The target is 2-amino-4-hydroxy-6-hydroxymethyldihydropteridine pyrophosphokinase from Dysgonomonas, an enzyme of folate biosynthesis. The sequence used here may be one domain of it.

Target sequence: MNKILLSIGTNENREASLVLCHQLLNNLFEEIHYSETSITKPYGVKYHNDFLNQLAIAYTEQDKEDIHAALKELEKKMGRKASDKESGIVVIDIDIVIWNQEIIKATDIERTYIKDLLPTLDIQLLS

The site combines a loop, roughly Gln101 to Lys105, with the helical stretches that follow it. Ile109, Ile114, Leu118, Pro119, Ile123 and Leu126 give it a greasy character, while Glu102, Lys105, Glu110 and Lys115 add charge around them. The loop also has backbone groups open to hydrogen bonding.

The binder is a 63-residue minibinder: a long helix 1, a loop, and a shorter helix 2. Helix 1 and helix 2 lie against the target's helical surface, and the binder's loop runs beside the target's loop. Every structure and every effect on binding described here was computed, not measured in a laboratory.

Starting design: MLSKAERRRIARRGLERFMAGLILRARRAARAAKRAGVKEDPSITLTDDDMTEMHSELRVISQ

Folding the sequences together gives this model.
Amino acid sequence: MNKILLSIGTNENREASLVLCHQLLNNLFEEIHYSETSITKPYGVKYHNDFLNQLAIAYTEQDKEDIHAALKELEKKMGRKASDKESGIVVIDIDIVIWNQEIIKATDIERTYIKDLLPTLDIQLLS
Amino acid sequence: MLSKAERRRIARRGLERFMAGLILRARRAARAAKRAGVKEDPSITLTDDDMTEMHSELRVISQ
């Protein structure tokens, strides 16, 4: 059983996007638990909309490559397009932050909302 | 008895200290990868001691 810390972000139709994202993630994972949400200002001048952010703890028997591919398909299903990047639109962005004890991209932990949202998850889920 | 909000604030401060150390490790790894010509951001593996420290800072939430 693999334990995953996910980061979820959206700056387009934020609440509706998060609801749909939860529906799709609940189908993907046998067990998933969500943090509270927070709103952050976008980094960089390109984005004009604030982000709605959330963390999740998920459990799966699937390997990291399969989950990464499934998350990319989920983003596509929600309408993420290549052109969105130029327009500053993030319909949905789902990242694997931690896989078991591995931080996948070392610099992802610099995101300020991680320290704000981690305490809103059940501590037993993090052990 | 501390409120839920107070426990979260204490946990947040403890996580800030833990995360500051981890961020420095992350930046060091990223610079080393760049010097070596590796294009992908490196990963960092949390040790059992790192996990223990992180959980210790979060434990106040469940008290």

Each variant is compared with the running best, which at first is this starting design. A variant that ranks better replaces it.

## Variant 1: L15T/L22E/L58N

This variant carries three substitutions, L15T and L22E in helix 1 and L58N in helix 2, and it ranks far worse than the running best. In the running best, Leu15 packs against the target's Leu118 and Pro119, Leu22 against Ile103 and Ile109, and Leu58 against Leu118, Pro119, Ile123 and Leu126. The variant's binding pose is not predicted reliably, so its new contacts cannot be read. All three changes put polar or charged groups where leucines met a greasy surface, which probably hurts, though their shares cannot be separated. The starting design stays in place.

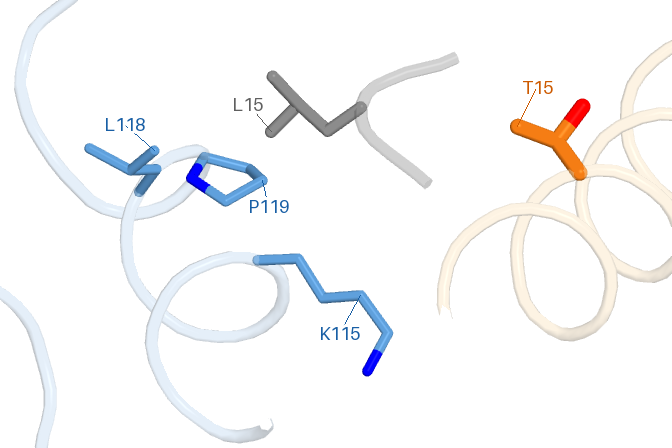
Close-up of L15T near the target's Lys115, Leu118 and Pro119, with the old side chain in gray, the new one in orange and the target's residues in blue. These views use one predicted model apiece and draw its polar contacts as dashes; the text follows the consensus of the predictions, so the two can differ.

## Variant 2: E16K/S43M/I61T

Substituting E16K in helix 1, S43M in the loop and I61T in helix 2 is predicted to be strongly deleterious. Before the change, Glu16 lies against the target's Lys115, Ser43 hydrogen-bonds to Glu102 and touches Ile104, and Ile61 packs on Pro119. The model gives no dependable placement for the replacements. One likely problem is that Lys16 would bring a positive charge toward Lys115, but the three effects remain entangled. The running best is unchanged.

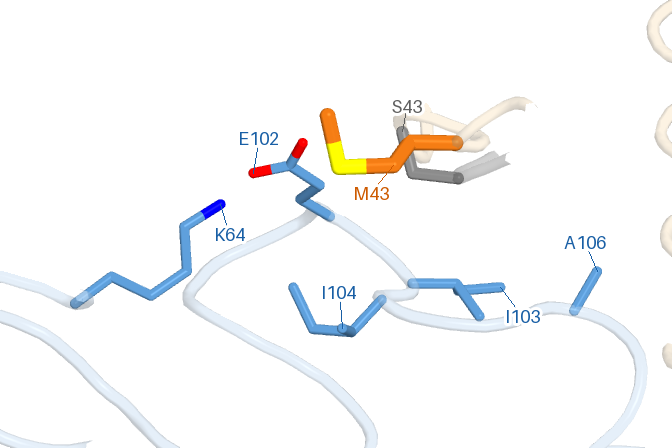
Close-up of S43M with the target's Lys64, Glu102, Ile103, Ile104 and Ala106.

## Variant 3: R12H

The single helix 1 substitution R12H is predicted to be neutral. Arg12 forms a salt bridge with the target's Asp116 while sitting close to the like-charged Lys115. His12 still packs on Lys115 and hydrogen-bonds to Asp116. Losing the salt bridge may be offset by easing the crowding of positive charge, which would fit the level result. With no gain in rank, Arg12 stays.

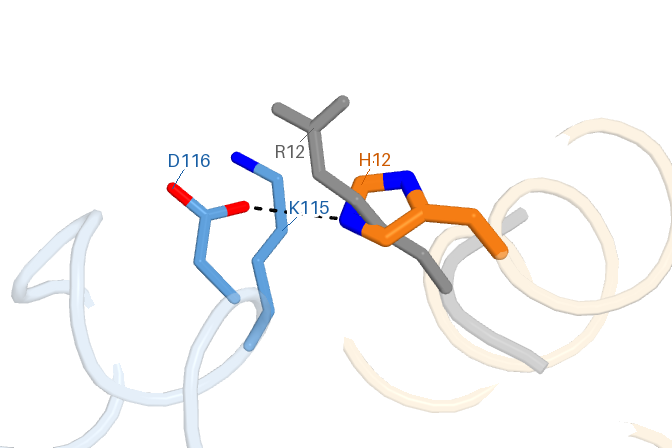
Close-up of R12H beside the target's Lys115 and Asp116.

## Variant 4: L46Y

L46Y, a lone substitution in the loop, is computed to be highly unfavorable. Leu46 packs on the target's Gln101 and Ile103, and its backbone hydrogen-bonds with Gln101. With tyrosine, the pose can no longer be modelled with confidence. Tyrosine is larger than leucine and may not fit at this spot. Leu46 is retained.

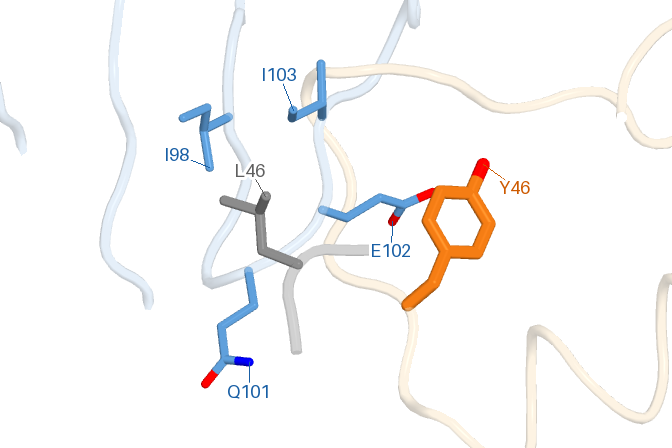
Close-up of L46Y with the target's Ile98, Gln101, Glu102 and Ile103.

## Variant 5: D49S/S62A

Two helix 2 substitutions, D49S and S62A, leave the ranking about level. Asp49 has no lasting contact with the target before or after the change, and Ser62 only grazes Ile123, a touch that Ala62 loses. Little interaction was at stake, so a neutral prediction is unsurprising. The pair is not carried forward.

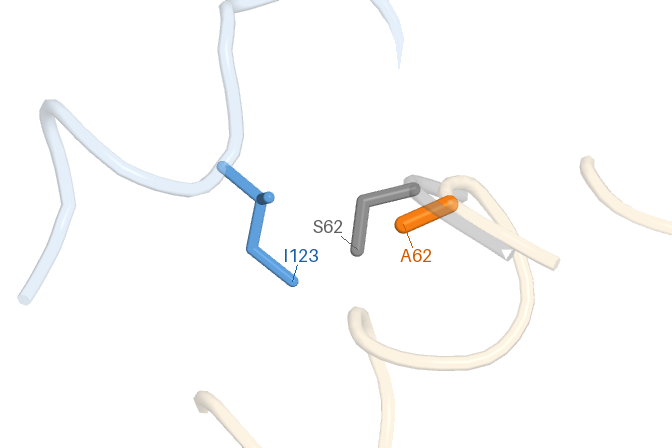
Close-up of S62A near the target's Ile123.

## Variant 6: L46I/L58F

Here L46I in the loop is joined by L58F in helix 2, and the variant ranks about the same as the running best. Ile46 keeps packing on the target's Gln101 and Ile103, adds Ile98, and retains a paired backbone hydrogen bond with Gln101. Phe58 keeps only Ile123 of the four residues Leu58 touched. Contacts shift elsewhere too: Leu15 gains Leu126, while His55 loses it. Both replacements are still nonpolar, which may be why the pair is tolerated, but one could be masking the other. Both leucines stay.

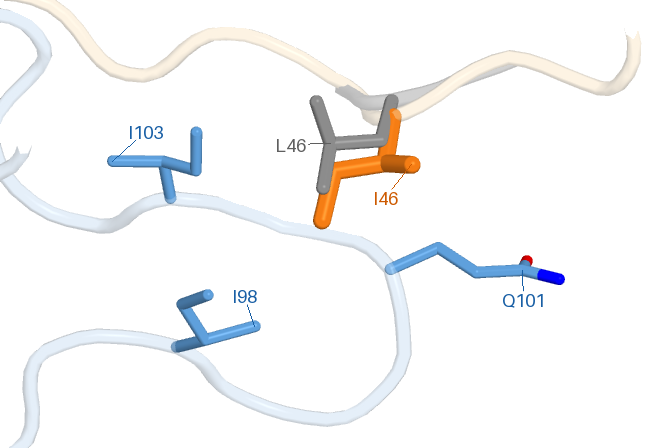
Close-up of L46I with the target's Ile98, Gln101 and Ile103.

## Variant 7: L15E/E16Q/D41E

With L15E and E16Q in helix 1 and D41E in the loop, the variant ranks far worse. Leu15 had packed on the target's Leu118 and Pro119, Glu16 on Lys115, and Asp41 on Lys105 with a hydrogen bond to Thr107. None of the new contacts can be trusted, because the pose is uncertain. A charged Glu15 is probably ill suited to a greasy patch, yet the result does not show which substitution matters most. Nothing is carried forward.

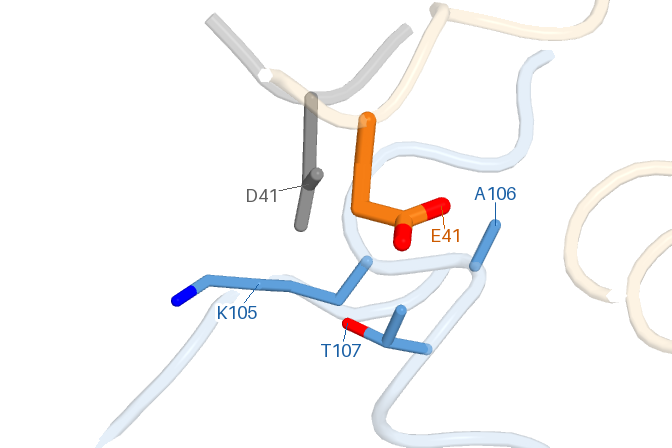
Close-up of D41E with the target's Lys105, Ala106 and Thr107.

## Variant 8: R27H/D41W

R27H in helix 1 and D41W in the loop are together predicted to be deleterious. Arg27 had a salt bridge with the target's Glu110, and Asp41 had its contacts with Lys105 and Thr107. The prediction settles on no firm pose for the pair. Trp41 cannot supply aspartate's negative charge beside Lys105, a plausible part of the cost, although R27H may contribute as well. The running best keeps Arg27 and Asp41.

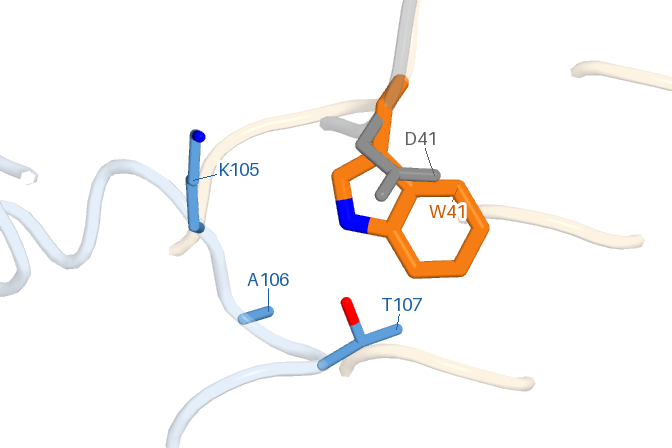
Close-up of D41W with the target's Lys105, Ala106 and Thr107.

## Variant 9: R8Y/A26I/L46F

This variant combines R8Y and A26I in helix 1 with L46F in the loop, and it is computed to be very unfavorable. Arg8 forms a salt bridge with the target's Glu36 and touches Thr120, Ala26 packs on Ala106, and Leu46 lies on Gln101 and Ile103. The modelled pose is again too uncertain to show what replaces them. All three positions change at once, so the loss has no single assignable cause. The earlier residues remain.

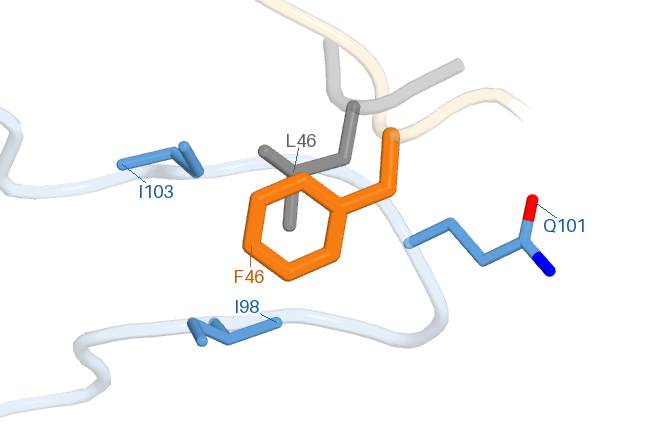
Close-up of L46F with the target's Ile98, Gln101 and Ile103.

## Variant 10: I23A/A30L/S43E

I23A and A30L in helix 1, together with S43E in the loop, rank worse than the running best. Ile23 packs on the target's Ile109 and Glu110, Ala30 only brushes Thr107, and Ser43 hydrogen-bonds to Glu102. The replacements have no reliable modelled contacts. Glu43 would place a negative charge near Glu102, which likely repels it, but the other two substitutions may matter too. The starting design remains the running best.

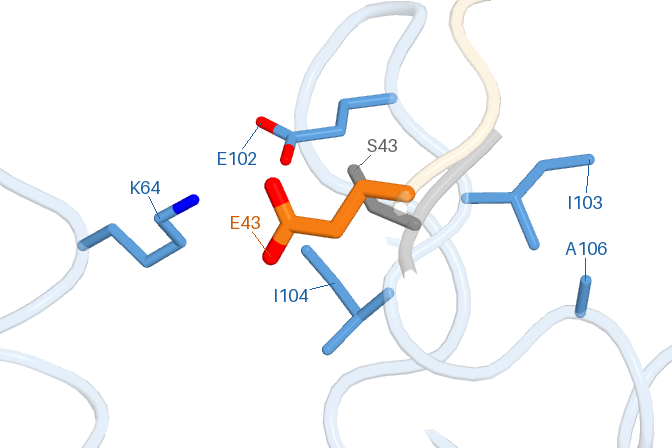
Close-up of S43E with the target's Lys64, Glu102, Ile103, Ile104 and Ala106.

## Variant 11: H55L

H55L, a single substitution in helix 2, ranks far better and becomes the new running best. His55 packs on the target's Leu126 and Ser127 and hydrogen-bonds to the backbone of Leu126. Leu55 gives up that bond but keeps both packing contacts. Elsewhere, Asp48 gains a hydrogen bond to Gln101, while the salt bridges of Arg8 and Arg12 disappear. A nonpolar side chain probably suits the surface around Leu126 better, though the contacts alone do not account for so large a gain.

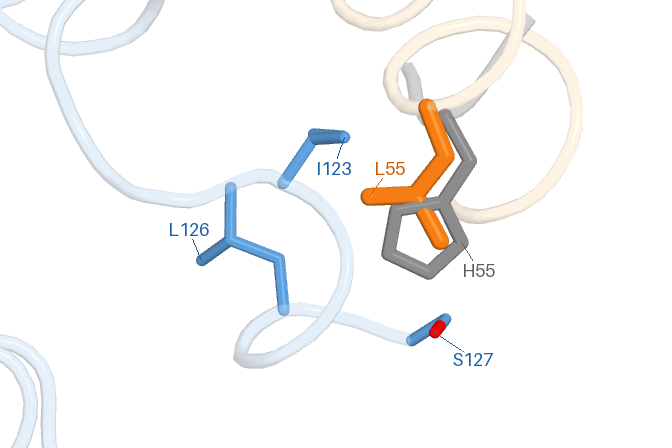
Close-up of H55L with the target's Ile123, Leu126 and Ser127.

## Variant 12: D41T

Made on the Leu55 design, the loop substitution D41T is predicted to be strongly deleterious. Asp41 packs on the target's Lys105 and Thr107 and hydrogen-bonds to Thr107; Thr41 has no lasting contact. Nearby, Ala26 loses Ala106, Arg27 loses its packing on Glu110, and Pro42 loses its backbone hydrogen bond with Ala106. Threonine lacks aspartate's negative charge, a likely handicap near Lys105. Because this variant changes only one residue, the loss belongs to D41T, and Asp41 stays.

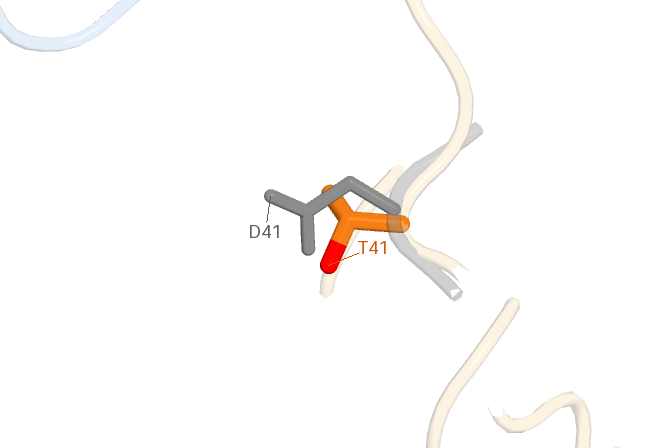
Close-up of D41T, with no target residue close enough to be drawn.

## Variant 13: I23D/R59K

I23D in helix 1 and R59K in helix 2 make a variant that ranks far worse. Ile23 had packed on the target's Ile109 and Glu110; Asp23 keeps only Glu110, whose charge it shares. Arg27 loses its salt bridge with that same Glu110, and Lys59 merely grazes Ile123, where Arg59 had packed. Repulsion between Asp23 and Glu110 is a reasonable inference, with R59K's share unknown. The Leu55 design stands.

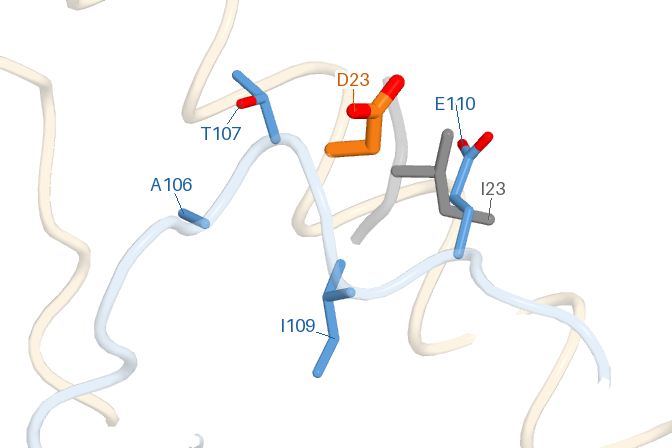
Close-up of I23D with the target's Ala106, Thr107, Ile109 and Glu110.

## Variant 14: I44E/M51S/R59I

The substitutions I44E in the loop and M51S and R59I in helix 2 are jointly computed to be highly unfavorable. Ile44 packs on the target's Ala106 and shares a backbone hydrogen bond with Ile103, Met51 packs on Gln101, and Arg59 on Ile123. No trustworthy pose emerges for the variant. Glu44 would swap a nonpolar side chain for a charged one beside Ala106, a probable but unisolated penalty. All three original residues are kept.

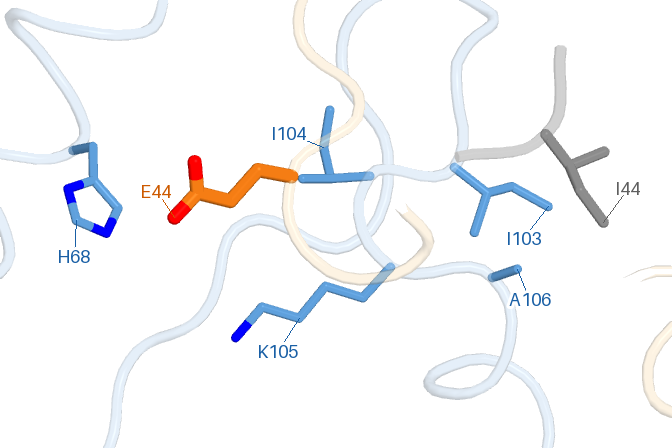
Close-up of I44E with the target's His68, Ile103, Ile104, Lys105 and Ala106.

## Variant 15: M19W/A30V

M19W and A30V, both in helix 1, are together predicted to be beneficial, and the variant becomes the running best. Met19 only skims the target's Ile109, Ile114 and Lys115. Trp19 packs on all three and on Leu118, and its side chain hydrogen-bonds to the backbone of Ile109. Residue 30 just grazes Thr107 either way. Glu16 also gains a salt bridge with Lys115. Tryptophan's larger nonpolar surface probably helps, but A30V was not tested apart from it.

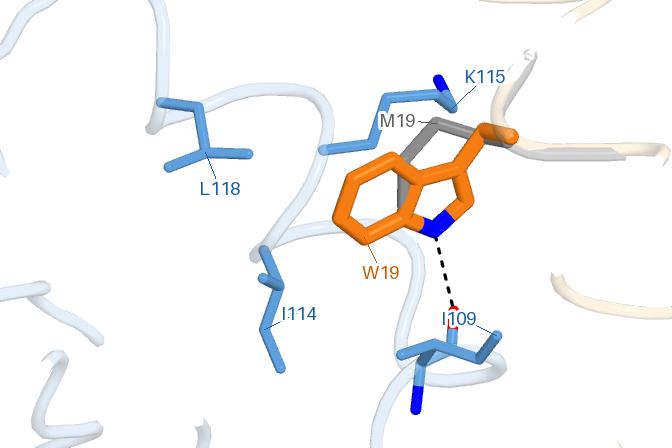
Close-up of M19W with the target's Ile109, Ile114, Lys115 and Leu118.

## Variant 16: L22V/L55F

Pairing L22V in helix 1 with L55F in helix 2 gives a variant that ranks far worse. Val22 still packs on the target's Ile109 but loses Ile103. Phe55 leaves Leu126 and packs instead on Lys3 and Ile57, and Glu16 loses its salt bridge with Lys115. Phenylalanine may be too large for leucine's place at position 55, though the smaller Val22 could also be costly. Leu22 and Leu55 remain.

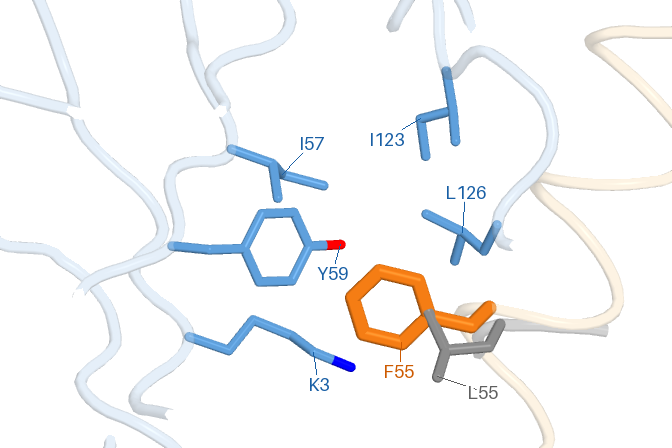
Close-up of L55F with the target's Lys3, Ile57, Tyr59, Ile123 and Leu126.

## Variant 17: L15F/I23Q/D48N

This variant brings L15F and I23Q in helix 1 and D48N at the start of helix 2, and it ranks better, replacing the running best. Leu15 touches only the target's Lys115, whereas Phe15 also packs on Leu118 and Pro119. Gln23 gives up Glu110 but still packs on Ile109 and adds a side-chain hydrogen bond to its backbone. Asn48 keeps the hydrogen bond to Gln101. Phe15's larger nonpolar surface may contribute, but the gain belongs to the three substitutions together.

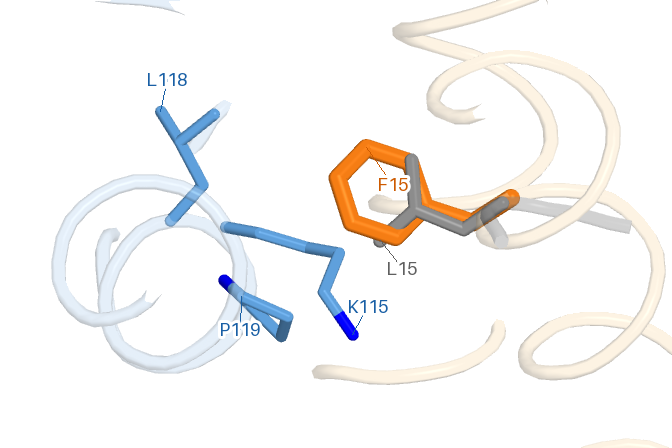
Close-up of L15F with the target's Lys115, Leu118 and Pro119.

## The best design and what the target wants

The last variant is the best design overall. It is predicted to rank far better than the starting design, with a confidently modelled interface.

Final design: MLSKAERRRIARRGFERFWAGLQLRARRAVRAAKRAGVKEDPSITLTNDDMTEMLSELRVISQ

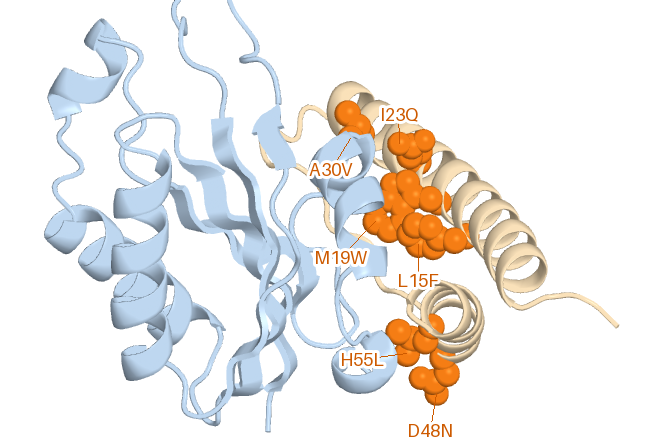
The whole final complex, with the target in pale blue, the binder in pale orange and the side chains that differ from the start as orange spheres.

For the target's greasy helical surface, the predictions favor large nonpolar side chains on the binder. Phe15 and Trp19 cover the area around Ile109, Lys115, Leu118 and Pro119, Leu22 reaches Ile103 and Ile109, and Leu55 and Leu58 meet Ile123 and Leu126. Leucine at 55 has the clearest support, since H55L was tested alone. Polar or charged residues at 15, 22 and 58 appear only in losing combinations. Size has limits: phenylalanine at 55 also fell in a losing pair, while at 58 it was tolerated in a neutral one.

Along the target's loop, the predictions favor keeping Asp41 near Lys105 and Thr107. Threonine alone is costly there, and glutamate and tryptophan did poorly in combinations. Leu46 suits Gln101 and Ile103; tyrosine alone is strongly disfavored, phenylalanine failed in company, and isoleucine was tolerated in a pair. Ser43, beside Glu102, and Ile44, beside Ala106, are best left alone, although their replacements were never tested singly.

Charge needs matching. Arg27 pairs with the target's Glu110, so an acidic residue at neighboring position 23 is a poor prospect, whereas glutamine there belongs to the best design. Lysine at 16, facing Lys115, is likewise best avoided, though that evidence comes from a combination. Position 12 is more forgiving, as arginine and histidine rank about equally.